The target was the flagellar secretion chaperone FliS from Curvibacter.

Target sequence: MFTPVSTRAASAYQRVGVETSITGADPHQLVVLLFDGLLDSLSKVSGAMRRGDIQEKSRYLNKAIQILQDGLRGVLNEKEGGDVAKNLDSLYSYAVFELTKANLSNSPEAVQSVIELIRPVAEAWKAIRPQTR

Starting binder sequence: SLDDELDEMFDFLEKRGIVDISPSRKKALKKGFKKNPKALVYFIEIIEHNHGVKFPKKFVKVLEALEDVIDQSDENHDETKKQVKKLKKKFKKN

Predicted complex (target, then binder):
């Protein structure tokens, strides 16, 4: 379990602008924060679409895609993670594809579908205790 | 039912200290797994990988209940069905 994962998560977390308690955070908690940041950003994309606020939509869409591509995908260790890492990578890639389509159609409903795709995975991750030893 | 089978699986995992789930979060997880059956596949796979758990054969019933949910859905879950069949084969060997 030990690994480059904690370094990747911390780096991705900093790149997406999430803040100050990062030093000392364990790898499991960093992934929780990435999921929370993702879902928060997607909620903001959906709201911006409903208001016609193109600037805010673009800002939070870019943040959401960055969390998926650099954060959640970036912390996967396919060498050690086996099938589950490959399956999660496919999920995150699919989410990026669906968000790109949602942006083109300016569809808050399509963004909501991505939220509902991700939320159970995020909840599952939070429910599973980190392996300490 | 999927709900009943999930409660048994959650109890199994809680007794081993693998998960920590309040009653309200159990309800949310069950609802989420019905809406997105693939999330239950991920839940199982993460546990198997991170905690080294081999789920007893009796939990094939969870996977069968999930298949029933998938079959009643209007949505296409072909990839998820494939993943579930793979897990069923694994559980039967445990």
């Amino acid at each position: 379990m030990f690994t480059p994962v904690s370094t990747r998560a911390a780096s991705a977390y900093q790149r997406v602008g999430v803040e100050t308690s990062i030093t000392g955070a364990d790898p499991h908690q960093l992934v929780v924060l990435l999921f929370d940041g993702l879902l928060d950003s997607l909620s903001k994309v959906s709201g911006a679409m409903r208001r016609g606020d193109i600037q805010e939509k673009s800002r939070y869409l870019n943040k959401a895609i960055q969390i998926l591509q650099d954060g959640l995908r970036g912390v996967l260790n396919e060498k050690e993670g086996g099938d589950v890492a490959k399956n999660l990578d496919s999920l995150y890639s699919y989410a990026v594809f669906e968000l790109t389509k949602a942006n083109l159609s300016n569809s808050p409903e399509a963004v909501q579908s991505v939220i509902e795709l991700i939320r159970p995975v995020a909840e599952a991750w939070k429910a599973i205790r980190p392996q300490t030893r | 039912s999927l709900d009943d089978e999930l409660d048994e699986m959650f109890d199994f995992l809680e007794k081993r200290g693998i998960v920590d789930i309040s009653p309200s979060r159990k309800k949310a997880l069950k609802k989420g797994f019905k809406k997105n059956p693939k999330a239950l596949v991920y839940f199982i796979e993460i546990i198997e990988h991170n905690h080294g758990v081999k789920f007893p054969k009796k939990f094939v019933k969870v996977l069968e209940a999930l298949e029933d949910v998938i079959d009643q859905s209007d949505e296409n879950h072909d990839e998820t069905k494939k993943q579930v069949k793979k897990l069923k084969k694994k559980f039967k060997k445990n």

All structures and outcomes described here were predicted by computation, and none was measured.

The first mutant of the binder, H49M, was predicted to bind far worse than the starting design. In helix 3, H49 had hydrogen-bonded to the backbone of target E80 and rested against G81 and V84. Methionine could not donate that bond, but the mutant had no reliable placement on the target, so the cause remained uncertain. The starting sequence stayed the working design.

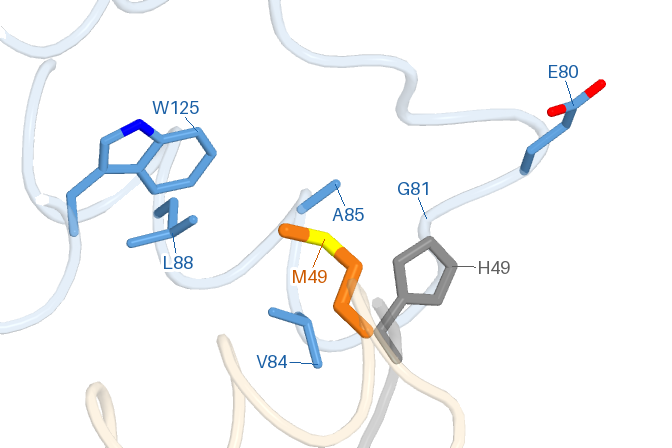
H49M is shown with the old side chain in gray, the new one in orange and target residues, including E80, G81 and V84, in blue. These views use one predicted model apiece and draw its polar contacts as dashes; the text follows the consensus of the predictions, so the two can differ.

With I21R/G32V, the modelled interface deteriorated sharply. The binder's loop residue I21 had lain against target A127, while G32 in helix 2 had grazed target P120. A charge at a nonpolar contact or added bulk near the proline could explain why no credible complex formed, but the two changes were not separated.

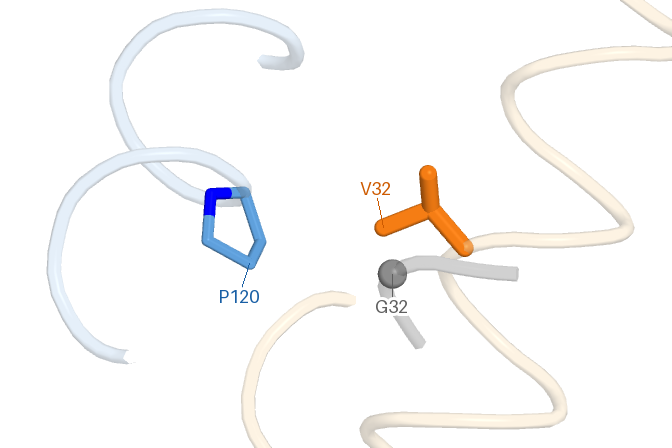
G32V is shown beside target P120.

I21Y/N36L was also computed to be strongly unfavorable. It put a large ring in place of the isoleucine facing target A127 and removed the loop amide that had hydrogen-bonded to the backbone of target L117. The binding geometry became uncertain, and either change could have been responsible.

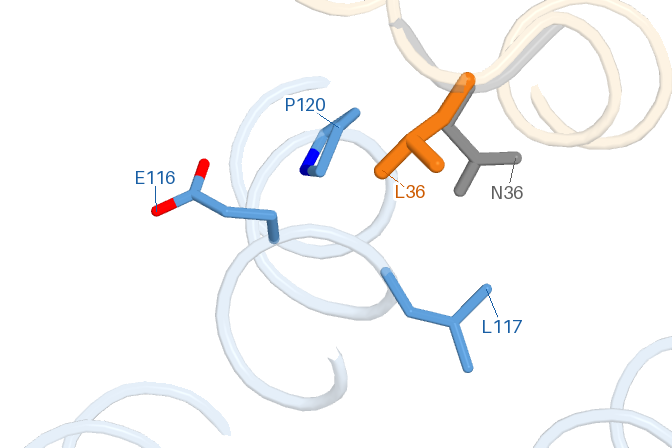
N36L, overlaid on the earlier design's pose, is shown with target E116, L117 and P120.

The single mutant N36D was predicted to bind far worse. Aspartate nearly matches asparagine in shape, but it is charged and cannot donate a hydrogen bond. Although no dependable complex was available to inspect, this suggested that the backbone of target L117 needed a donor opposite it, or that the nearby E116 repelled an acid.

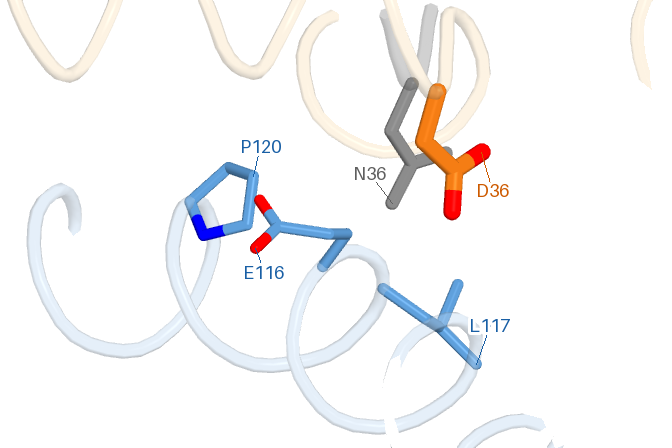
N36D is shown near target E116, L117 and P120.

E45Q made the modelled interaction much stronger, and this mutant became the working design. Both glutamate and glutamine at this helix 3 position leaned on target V84 and hydrogen-bonded to N87, so the contacts alone did not explain the gain. Removing a negative charge near target D83 may have relieved repulsion while preserving the side chain's shape.

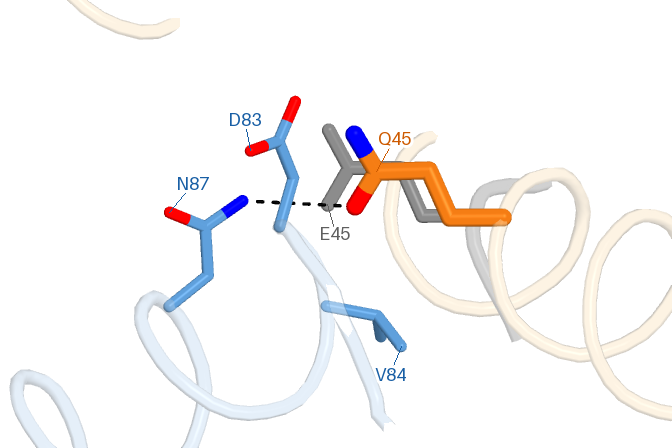
E45Q is shown with target D83, V84 and N87.

When L6I was added, the modelled interface deteriorated, and the change was dropped. Neither side chain at this helix 1 position made lasting contact with the target, and a salt bridge gained between binder K86 and target D83 did not account for the loss. The β-branched isoleucine may have suited the binder's own helix less well.

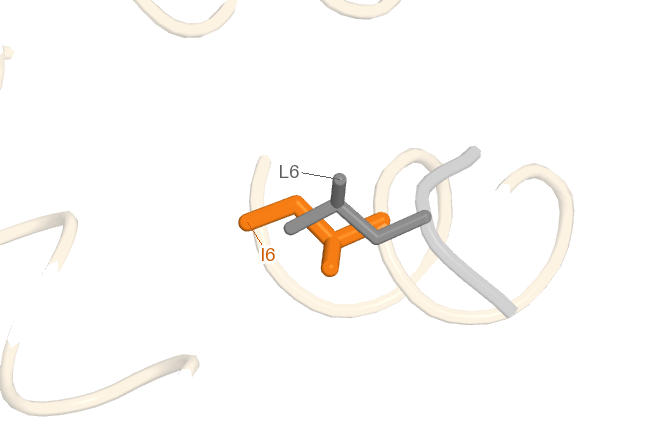
L6I is shown with no target residue close enough to draw.

I47M was computed to be highly unfavorable. In helix 3, I47 had nestled against target I128, whereas the mutant could not be positioned with confidence. Both residues are hydrophobic, so the difficulty may have lain in accommodating the longer methionine.

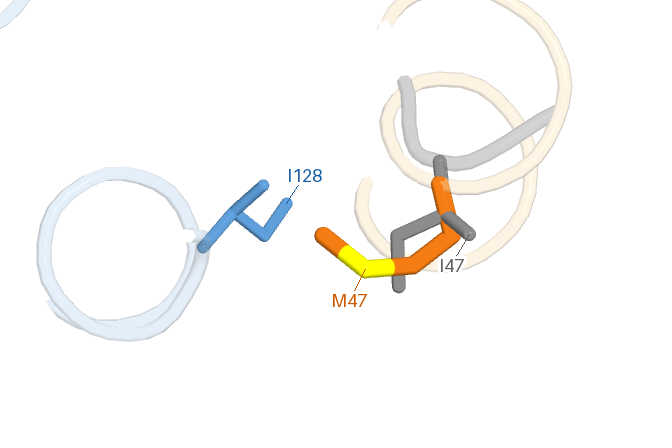
I47M, overlaid on the earlier design's pose, is shown beside target I128.

The modelled interaction became much weaker with V19R/F33V. Binder V19, in a loop, had covered target A127 and I128, while F33 in helix 2 had only brushed target A124. Arginine may have disrupted a nonpolar contact, or the smaller valine may have loosened the binder's fold. With two changes and no trustworthy complex, neither explanation could be singled out.

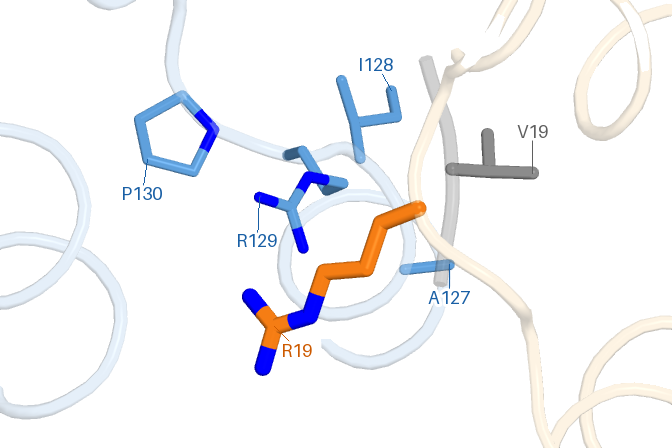
V19R, overlaid on the earlier design's pose, is shown with target A127, I128, R129 and P130.

I46L improved the modelled interface and joined E45Q in the working design. Isoleucine at this helix 3 position had touched target W125 and I128; leucine kept both contacts and also reached V84. Moving the branch one carbon outward apparently fitted this hydrophobic patch better without adding volume.

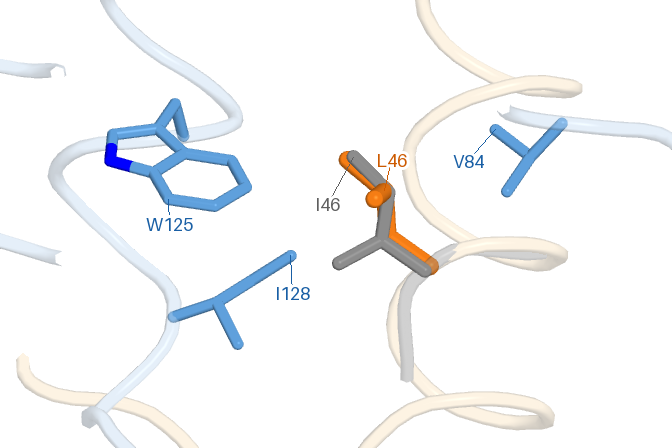
I46L is shown among target V84, W125 and I128.

The double mutant Y42I/H49E was predicted to bind better, and both helix 3 changes were carried forward. I42 retained the tyrosine's contacts with target N87, L88 and V121, so an aromatic ring appeared unnecessary. E49 lay against target V84, giving up the histidine's contact with G81 and its hydrogen bond to the E80 backbone. Elsewhere, binder Q83 gained a hydrogen bond to target N87. Neither change could be credited alone, but the E80 bond was dispensable here, which made its loss a doubtful explanation for H49M.

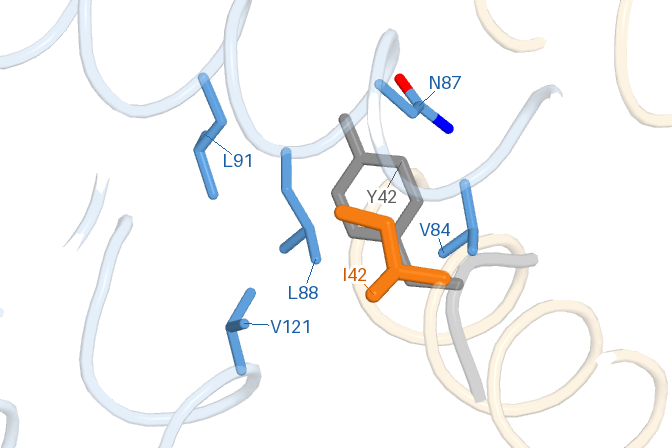
Y42I is shown with target V84, N87, L88, L91 and V121.

G17W left the modelled interaction about as strong as in the new working design and was not kept. The loop glycine had scarcely reached target R129, whereas tryptophan rested against it, and the backbone of binder V19 gained a hydrogen bond to the same arginine. Any benefit may have been offset by the loss of glycine's conformational freedom.

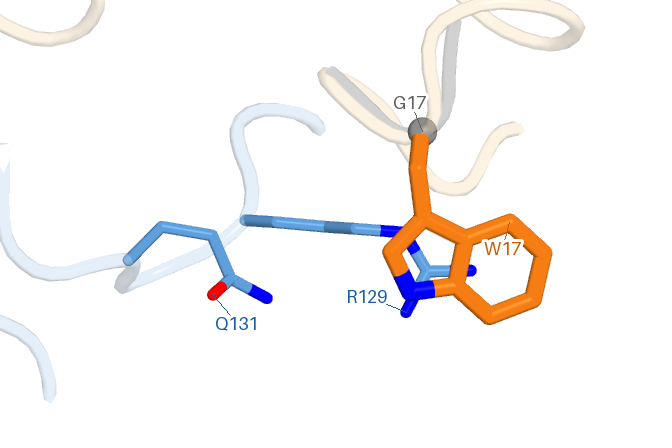
G17W is shown near target R129 and Q131.

H51Q was computed to be roughly neutral, so histidine stayed. In helix 3, H51 had hydrogen-bonded to the backbone of target R129 and leaned on Q131, while glutamine only skimmed I128 and R129. Other shifts may have balanced this loss. Binder K38 settled against target N87, and binder E49 hydrogen-bonded to the backbone of target V84, although it also approached the like charge of D83.

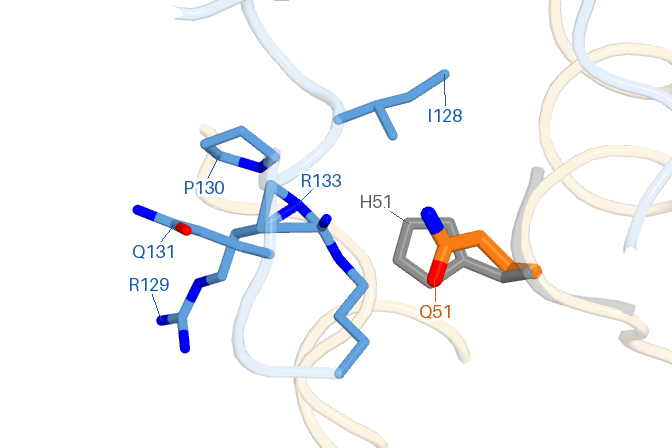
H51Q is shown with target residues including I128, R129 and Q131.

Predicted binding was essentially unchanged by E49K, which was not adopted. Lysine kept the contact with target V84 and restored those with G81 and the E80 backbone, while binder R25 lost its contact with target A127. Since opposite charges performed alike, the earlier gain from Y42I/H49E probably did not depend on having an acid at position 49.

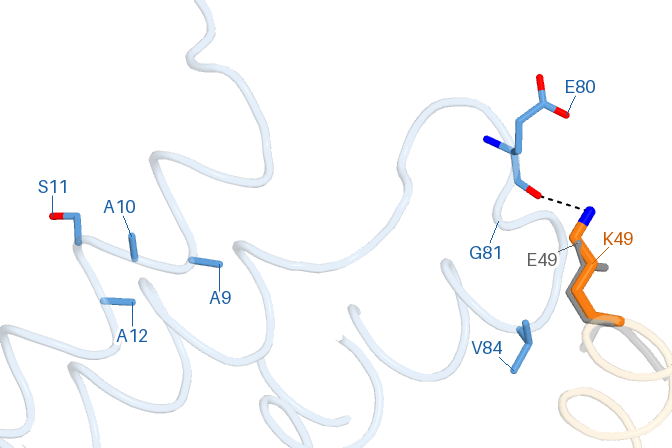
E49K is shown with target residues including E80, G81 and V84.

With I47A, the modelled interface neither improved nor deteriorated appreciably, and isoleucine was retained. Alanine hardly reached target I128, and binder R25 and L29 lost contact with target A127 and A124, respectively. In exchange, binder A39 met target V121 and binder N50 met target Q131. Position 47 thus seemed to tolerate shortening better than lengthening, although methionine had been tried in an earlier working design.

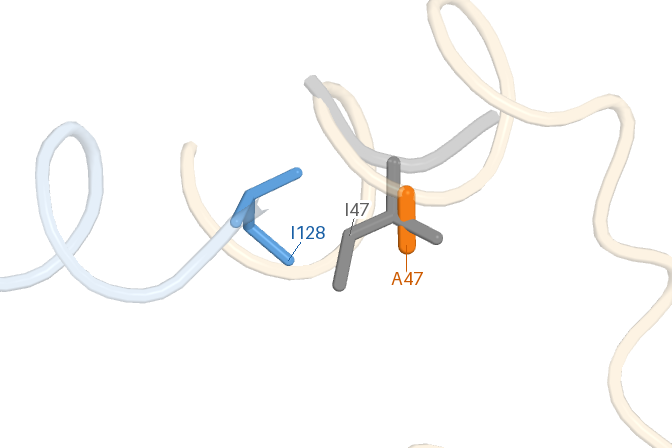
I47A is shown beside target I128.

The K38R mutant was predicted to bind about as well as the working design and was set aside. Lysine in helix 3 had hydrogen-bonded to target N87, whereas arginine lay against L91. The charge was conserved, and the two contacts were apparently of similar value.

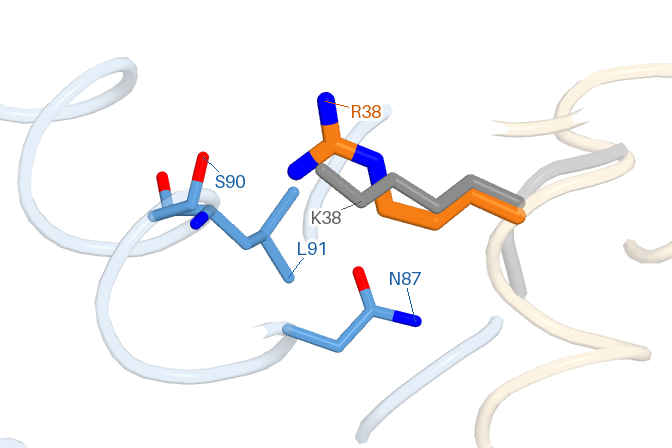
K38R is shown with target N87, S90 and L91.

A39M weakened the modelled interaction greatly. The small helix 3 alanine had sat against target P120, and methionine extended to L91 and V121 as well. Binder R25 and K38 also gained contacts, but the hydrogen bond from binder N36 to the target L117 backbone disappeared, and binder I42 and F43 parted from target V121 and I128, respectively. The larger side chain probably acted as a wedge, making its own contacts at its neighbors' expense.

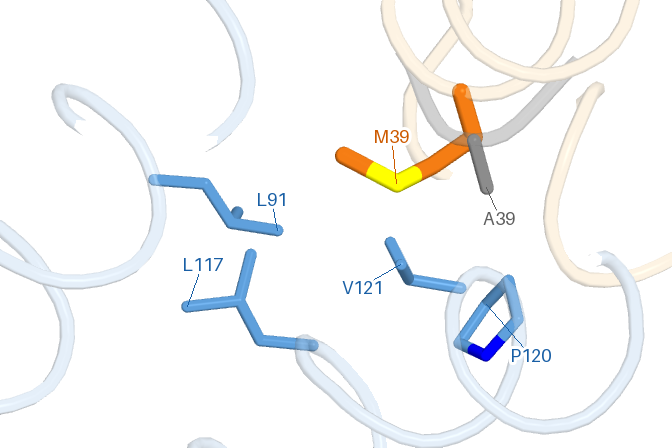
A39M is shown among target L91, L117, P120 and V121.

L29H had little effect on predicted binding and was not retained. Leucine in helix 2 had touched target E123 and A124, while histidine kept only E123. Binder V19 and R25 lost contact with target A127, but binder N36 and A39 gained contacts with target P120 and V121, respectively, which may have compensated.

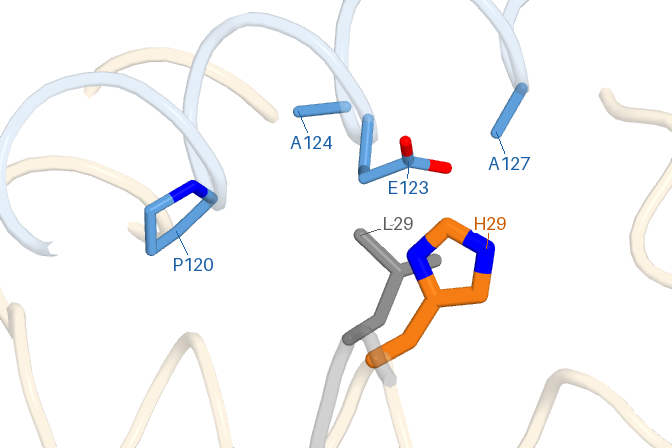
L29H is shown with target P120, E123, A124 and A127.

The best design overall carried Y42I/E45Q/I46L/H49E and was predicted to bind far better than the starting design.

Final binder sequence: SLDDELDEMFDFLEKRGIVDISPSRKKALKKGFKKNPKALVIFIQLIEENHGVKFPKKFVKVLEALEDVIDQSDENHDETKKQVKKLKKKFKKN

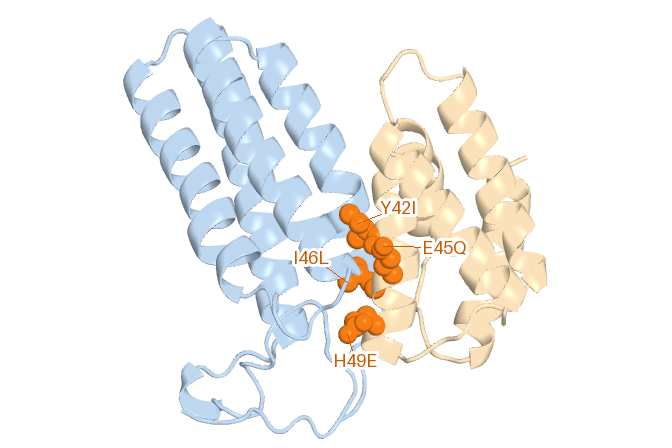
The final complex is shown with the target in pale blue, the binder in pale orange and the side chains that differ from the start as orange spheres.

The predictions favored a binder whose helix 3 laid well-fitted hydrophobic side chains against target V84, L88, V121, A124, W125 and I128. Binder I42, F43 and L46 supplied this surface, with leucine preferred to isoleucine at position 46. Beside them, position 45 did much better with a neutral amide than with an acid facing target V84 and N87. Position 39 favored a small residue against target P120, and position 36 favored asparagine bonded to the target L117 backbone.

Around this center, the backbones of binder I18 and D20 paired with those of target R129 and A127, flanked by the binder's nonpolar V19 and I21, whose replacements were unfavorable but tested only in double mutants. Binder R25, K35 and K86 formed salt bridges with target E123, E116 and D83, respectively, though these positions were never varied. Position 49 accepted a long side chain of either charge, and positions 17, 29, 38 and 51 tolerated the changes tried without benefit. The predictions argued against methionine at positions 39, 47 and 49, acids at 36 and 45, and isoleucine at position 6, even though that residue lay away from the interface.